Side-chain swaps in a minibinder against a putative CheW protein

The target is a putative CheW protein from Halanaerobiales.

Target sequence: MQVSTEEKDVNLEARKQFVIFQLGEEEYGVSITNSKEIIKPTKITNVPNTPDYVLGVINLRGQIVPVVDLRKRFNIKGADTDKQRIITVEVKGNLIGLMVDGVNEVVWFEESKIESAPEVDTDIKQEYIAGIGKIDERLIVLIDLEKLLFEDKEIEASI

Starting binder sequence: SSSSDLLAALIERYGIRYYDYDDDDDDDDDDDDIIAAIAKAIAEAMSKNPGGNFFELFFEAIDNA

This is the structural model for those sequences.
């Protein structure tokens, strides 16, 4: 690297594709490379003593998959809709279902249209945000699934 | 069917499989027994590590079941 300034512009260099979904009145996205399936809600079997954002588990072709209610995980108000879907994602080699209010589309974001999220009007901590994408006049909160699901440091009391 | 998300065909072009709920019947008897065993293992793992990450504990419990 000698002359180019591109070393500093590696935040999201390639075009990235995301599945865009609704939570309440806002739109969110997860990487298409993590997304495996989108299914209509099926029987969810409750698992006692789980966090309140865990709805339970589903049997997906013999696999037991935990289902997360993303509204509860993000403290987003809203009501259940007939458009609810479960997006199954693979994170760290594990399959997890994400209950969302609806799936809107799959989009690409150019690198220049994905910004760091210093200030997002949301309950989501910045460490769970991979970036902010723009579609026309709308802002889409892009989620870092690994940090959201596996690097949860909600036990702040340990300090 | 028409009760499915109309985006399904477009989403499949990006490597995401969309299921039209022909296979949404979960009345298999084995599911209840397996899920009960998993719920028990998860509850035990969480009691041993009350501040731990739920998904790490969940998938560890499944590996041991």
């Amino acid at each position: 690297m000698q002359v180019s300034t591109e070393e500093k512009d590696v935040n999201l260099e390639a075009r990235k594709q995301f599945v865009i979904f609704q939570l309440g009145e806002e739109e969110y996205g997860v990487s298409i490379t993590n997304s495996k399936e989108i299914i209509k809600p099926t029987k969810i079997t409750n698992v006692p003593n789980t966090p309140d954002y865990v709805l339970g588990v589903i049997n997906l072709r013999g696999q037991i998959v935990p289902v997360v209610d993303l509204r509860k995980r993000f403290n987003i108000k809203g009501a259940d809709t007939d458009k609810q879907r479960i997006i199954t994602v693979e994170v760290k080699g594990n399959l997890i279902g994400l209950m969302v209010d609806g799936v809107n589309e799959v989009v690409w974001f150019e690198e220049s249209k994905i910004e760091s999220a210093p200030e997002v009007d949301t309950d989501i901590k910045q460490e769970y945000i991979a970036g902010i994408g723009k579609i026309d006049e709308r802002l889409i909160v892009l989620i870092d699934l690994e940090k959201l699901l596996f690097e949860d440091k909600e036990i702040e009391a340990s300090i | 069917s028409s009760s499915s998300d109309l985006l399904a065909a477009l989403i499949e072009r990006y490597g995401i499989r969309y299921y039209d709920y022909d296979d949404d019947d979960d009345d298999d008897d084995d599911d209840d027994d397996i899920i009960a065993a998993i719920a028990k293992a998860i509850a035990e793992a969480m009691s041993k590590n009350p501040g731990g990450n739920f998904f790490e504990l969940f998938f560890e419990a499944i590996d041991n079941a």

All structures and binding effects here are predictions, drawn from computer-modelled interfaces and not from measurement.

Trial 1 makes L10Q in the binder's first helix and Y21D in the following loop. The starting design has no reliable pose, so neither old residue has known contacts. The modelled interface improves. Neither new residue touches the target steadily, leaving the gain unexplained. This design becomes the parent sequence.

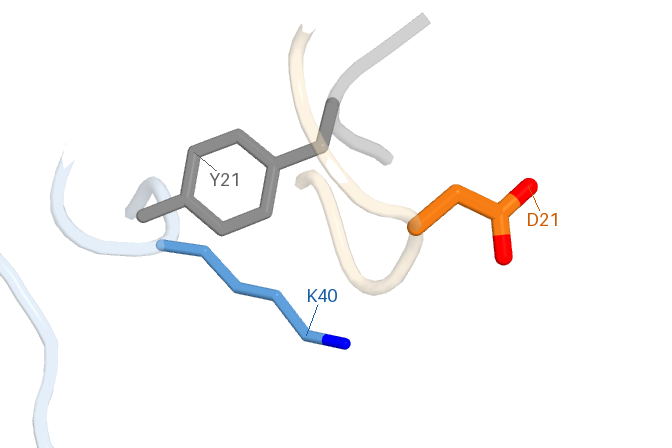
Y21D near target K40, with the old binder laid onto the new pose, the old side chain gray, the new one orange and target residues blue. Dashes in these pictures mark polar contacts in a single prediction; some don't hold up in repeat predictions, and the text doesn't count them.

Trial 2 combines Y19T, D24N and I35M. Y19 rests on target E37 and I39, D24 has no stable partner, and I35, in the second helix, touches target T45 and V57. Predicted binding is stronger, and all three are kept. T19 hydrogen-bonds to target E37, while N24 only grazes target T42. M35 adds target I58, N59 and I64, so its longer, flexible side chain may fill this largely nonpolar patch better.

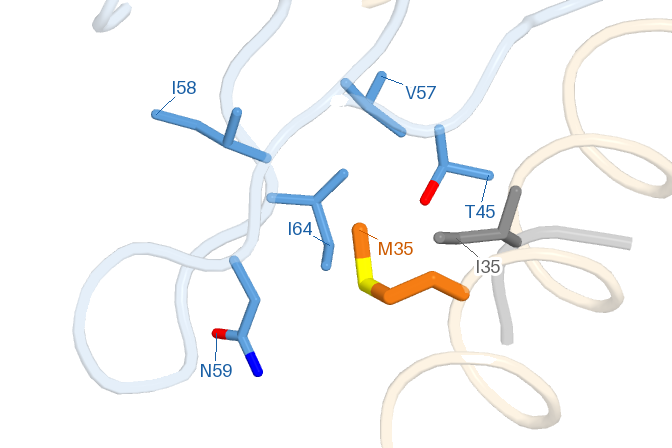
I35M with target T45, V57, I58, N59 and I64.

In trial 3, D23P, D27A and D29E replace three aspartates that have no lasting target contact. The swaps are predicted to boost binding and are carried forward. P23 settles against target I39, T42 and L60, and neighbouring N24 now hydrogen-bonds to target T42 and the N59 backbone. Proline may steady the loop, while A27 and E29 remain unengaged.

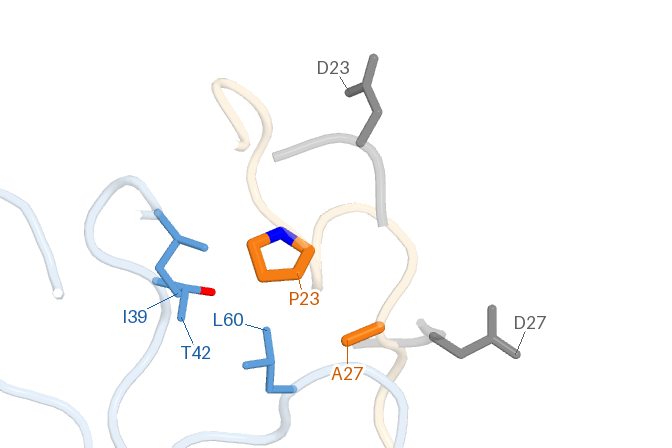
D23P and D27A with target I39, T42 and L60, the old binder laid onto the new pose.

Trial 4 pairs Y18L with F55L. Y18 lies on target I38, and F55, in the third helix, covers target P66, V68, I96, L149 and F150. The modelled interface deteriorates, so the parent sequence stands. L18 still meets target I38, but L55 loses V68 and I96, suggesting that leucine is too small for this hydrophobic site.

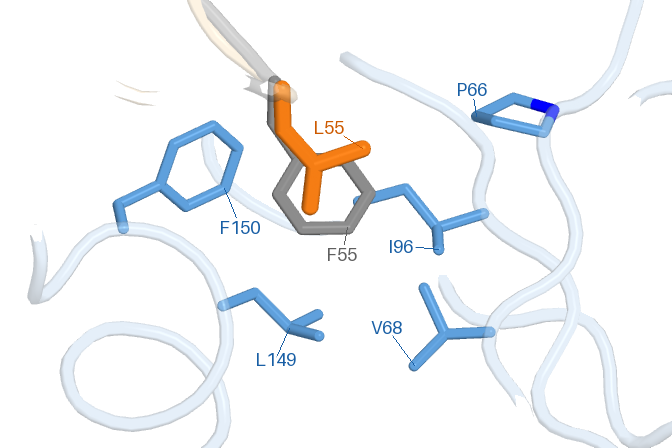
F55L with target P66, V68, I96, L149 and F150.

Trial 5 introduces S4E, D26Q, A36R and A43G. S4 and D26 have no steady partners, A36 brushes target T45, and A43 sits against target P48. The set is predicted to improve binding and joins the parent sequence. E4 forms a salt bridge with target R85, and the G43 backbone hydrogen-bonds to target N49. These gains may outweigh placing R36 near the like charge of target K43.

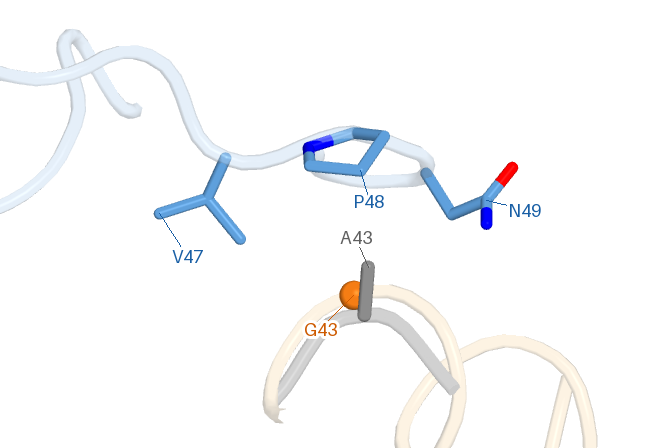
A43G with target V47, P48 and N49.

Trial 6 tests I16V, S47T, F59N and I62E. I16 contacts target I32, S35, E37 and I38, and S47 meets target N49. F59 covers target P66, N94, I96 and F150, while I62 touches target I64. Predicted binding is weaker, and the swaps are dropped. V16 and T47 retain the old contacts, but N59 and E62 each trade packing for a hydrogen bond, probably a poor exchange on so nonpolar a surface.

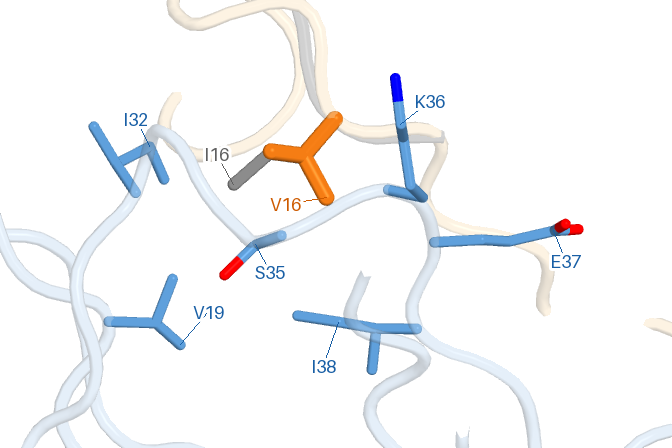
I16V with target V19, I32, S35, K36, E37 and I38.

Trial 7 makes I11M, where the first helix touches target I38, and D32H, at a salt bridge with target K43. The modelled interface improves, and both are retained. H32 loses the bridge but stays against the lysine. M11 extends to target E105 and V106, a wider reach that plausibly contributes to the gain.

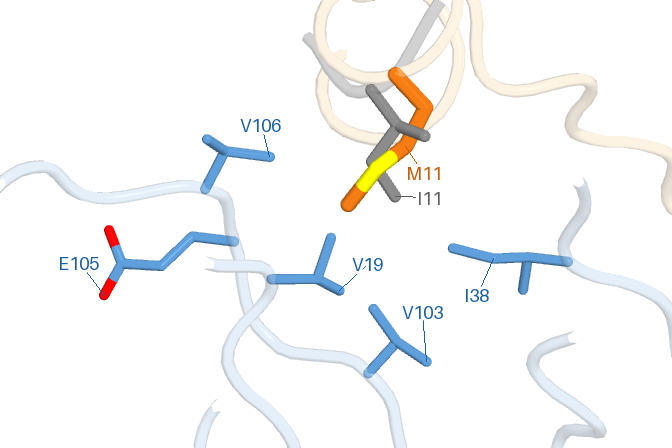
I11M with target V19, I38, V103, E105 and V106.

Trial 8 brings together I16V, R17P and M35Q. I16 and M35 occupy the patches already described, while R17 forms backbone hydrogen bonds with target K36 and I38 and a salt bridge with E37. Predicted binding is far weaker, and the parent sequence is unchanged. Proline, lacking both charge and an amide hydrogen, loses the bridge and the bond to target K36. Q35 gains hydrogen bonds but leaves target I58, N59 and I64. Either loss could matter.

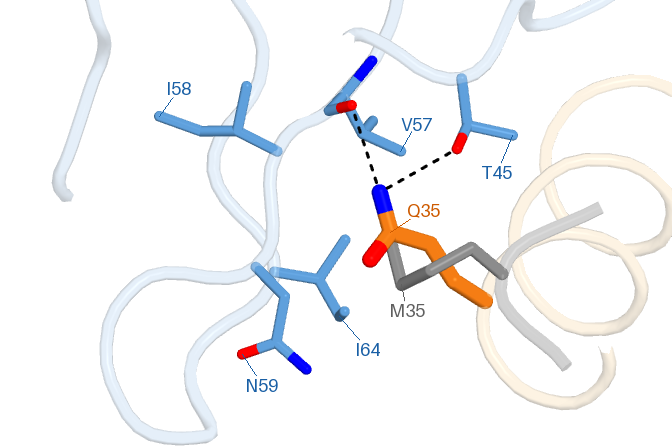
M35Q with target T45, V57, I58, N59 and I64.

The swaps in trial 9 are P23G, K40N and G52A. P23 rests on target T42 and L60, K40 grazes target P48, and G52 shares a backbone hydrogen bond with target I155. They are predicted to impair binding and are discarded. G23 and A52 both lose contact, and N24 loses its hydrogen bonds. One loop may need proline's rigidity, and the other a backbone shape that favors glycine.

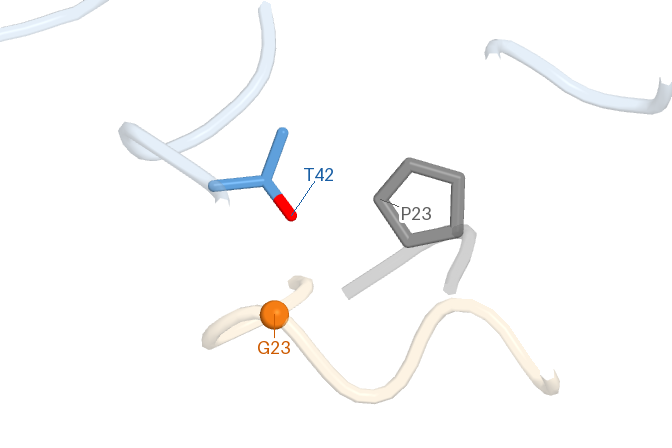
P23G near target T42, with the old binder laid onto the new pose.

Trial 10 changes two second-helix residues with M35E and A39V. M35 spans five target residues from T45 to I64, and A39 touches target V47. The modelled interface deteriorates, and neither is kept. V39 holds the same contact, but E35 retains only target T45, to which it hydrogen-bonds. A charge probably suits the neighbouring nonpolar residues poorly.

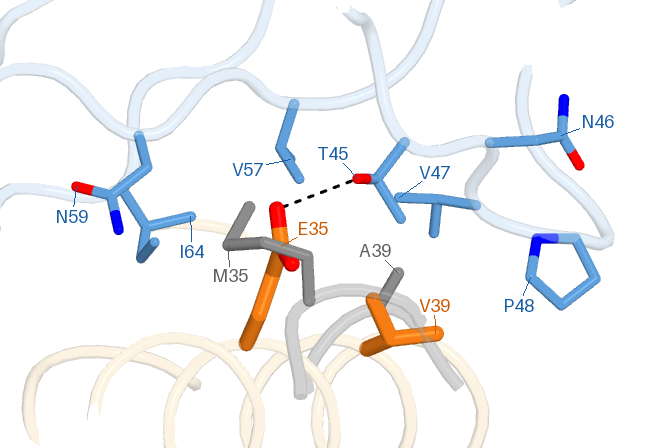
M35E and A39V with target T45, N46, V47, P48, V57, N59 and I64.

Trial 11 applies E4W, G43N and N53S. E4 pairs with target R85, G43 skims target V47 and P48, and N53 hydrogen-bonds to the target backbone at L149 and D152. The combination is predicted to diminish binding and is set aside. W4 touches the arginine without a salt bridge, and the shorter S53 loses both hydrogen bonds. A new bond from N43 to target N49 apparently cannot compensate.

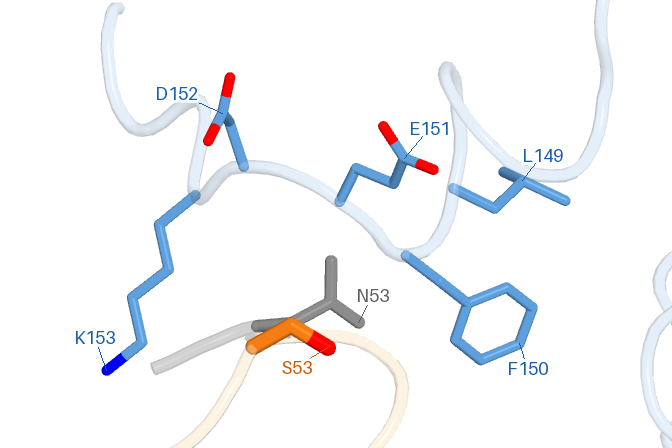
N53S with target L149, F150, E151, D152 and K153.

Trial 12 combines M35E and G52A, at the methionine's patch around target V57 and the glycine's backbone link to target I155. Predicted binding is weaker than for the parent sequence, which stays. E35 hydrogen-bonds to target T45 and N59 but abandons V57, I58 and I64, and A52 again detaches. Polar bonds seem not to repay these losses.

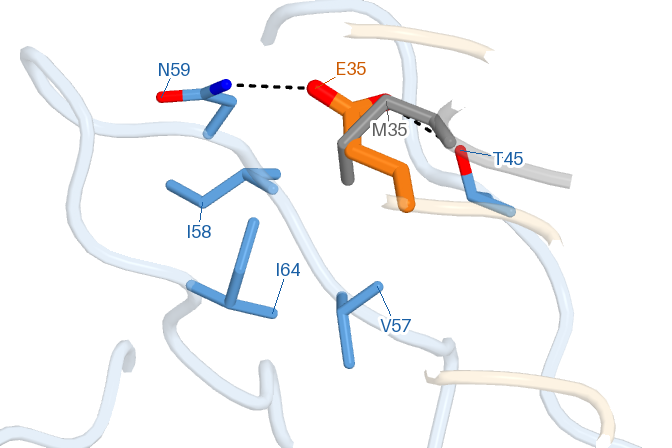
M35E with target T45, V57, I58, N59 and I64.

Trial 13 makes M11L, I16V and N24D. M11 and I16 both contact target I38 among other residues, and N24 bonds to target T42 and the N59 backbone. The modelled interface deteriorates, so none is adopted. L11 loses target E105, V16 trades target I38 for K36, and D24 disengages. Aspartate lacks asparagine's hydrogen-bond donor, which may explain that last change.

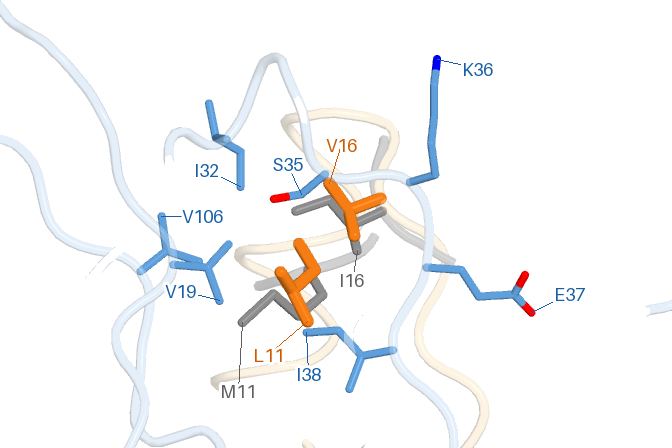
I16V and M11L with target V19, I32, S35, K36, E37, I38 and V106.

Trial 14 tries R17Q, D22R and F54H. R17 forms its salt bridge with target E37, D22 hydrogen-bonds to target T42, and F54 lies across target T50, P51, V54 and I155. These are predicted to impair binding severely and are rejected. Q17 preserves the backbone bonds but not the bridge, R22 bonds to the target P41 backbone instead, and H54 keeps only target P51. Lost charge pairing and lost packing probably both contribute.

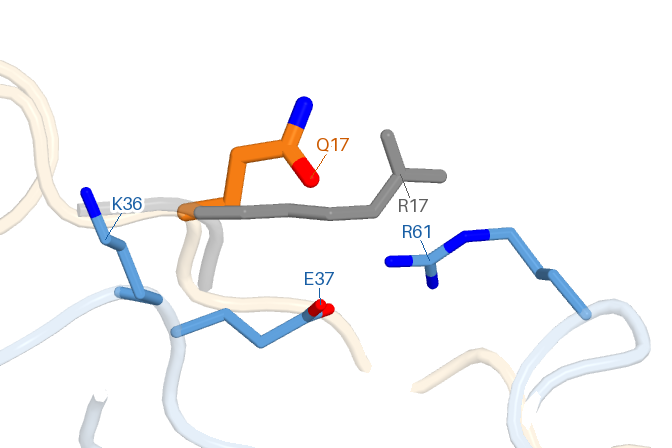
R17Q with target K36, E37 and R61.

Trial 15 consists of M11Y, M46N and F54L. M11 touches target I38, E105 and V106, M46 grazes target T50, and F54 covers the patch around target P51. Predicted binding is essentially unchanged, and the parent sequence remains. Y11 loses target E105 but adds V19, V103 and a bond to the N104 backbone. L54 holds only target P51 and I155, so gains and losses may cancel.

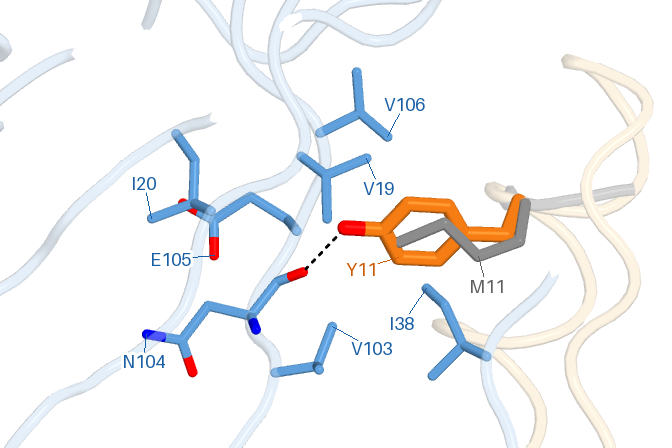
M11Y with target V19, I20, I38, V103, N104, E105 and V106.

Trial 16 couples M35E, again at the patch around target V57, with D63R, at a third-helix position without steady contact. The modelled interface deteriorates sharply, and both are dropped. E35 once more exchanges nonpolar packing for hydrogen bonds, while R63 merely brushes target N94. The contacts do not explain why this fall exceeds the earlier ones involving M35E.

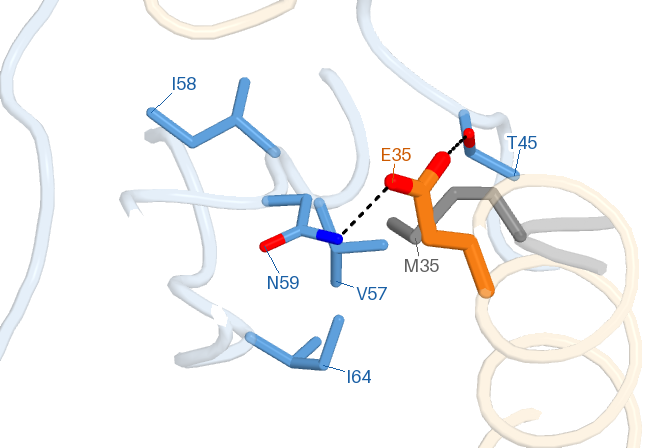
M35E with target T45, V57, I58, N59 and I64.

Trial 17 introduces L7W, R36E and I42A. L7 touches target V103, R36 rests on target T45 near K43, and I42 lightly meets target V47 and I64. Predicted binding is much weaker, and the swaps are not kept. W7 adds target I38, but Q10 and Y14 lose contacts, so its bulk may displace the first helix. E36 removes the like-charge pairing, yet both it and A42 make little contact.

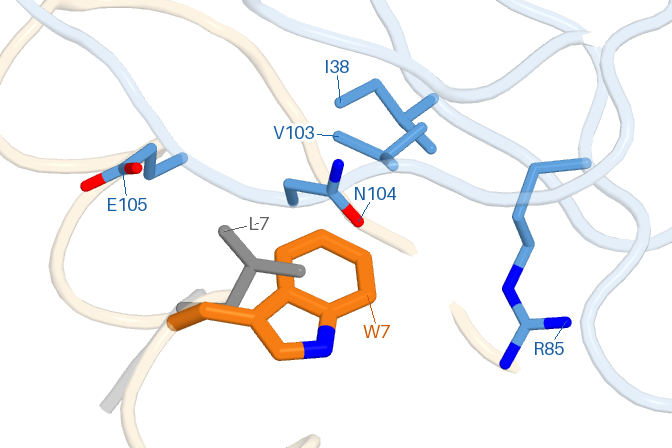
L7W with target I38, R85, V103, N104 and E105.

Trial 18 pairs Y14N with I62A. Y14 hydrogen-bonds to target Q17 and touches I32 and V106, while I62 meets target I64. The modelled interface holds roughly level, and the parent sequence is retained. N14 preserves the bond and both nonpolar contacts, whereas A62 loses its partner. Neither large side chain appears essential.

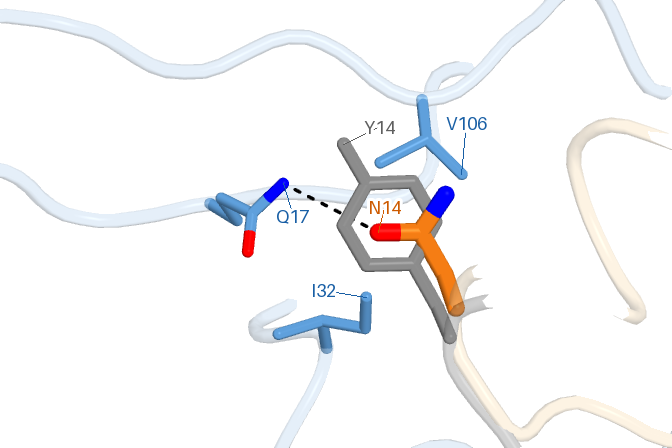
Y14N with target Q17, I32 and V106.

The best design carries the swaps from trials 1, 2, 3, 5 and 7. It has a confidently modelled interface, and its predicted binding is far stronger than that of the start.

Final binder sequence: SSSEDLLAAQMERYGIRYTDDDPNDQADEDDHDIMRAIAKAIGEAMSKNPGGNFFELFFEAIDNA

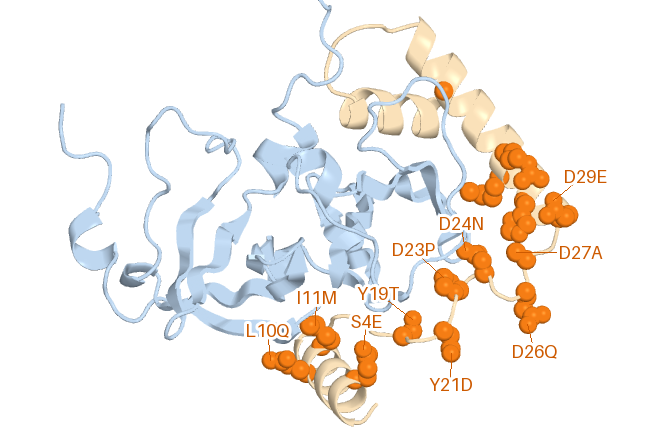
The final complex, with the target pale blue, the binder pale orange and side chains that differ from the start as orange spheres.

Because every trial changes several residues, the preferences of single positions are inferences. The predictions favor broad hydrophobic coverage: methionine at binder position 35 over target V57, I58 and I64, and phenylalanines at 55 and 59 over target P66, I96 and F150. Binder position 54 appears to accept phenylalanine or leucine, and position 11 methionine or tyrosine.

Around this packing, the predictions favor specific polar links. Binder R17 and T19 pair with the target backbone at K36 and I38, while binder R17 and E4 complement the charges of target E37 and R85. In the loops, they favor binder P23 and N24 near target T42, and binder G52 and N53 against the target's C-terminal backbone. They disfavor polar replacements at binder positions 35 and 59, a smaller side chain at 55, loss of arginine at 17 and possibly extra bulk at 7. On this target's nonpolar patches, a new hydrogen bond is seldom predicted to make up for lost packing.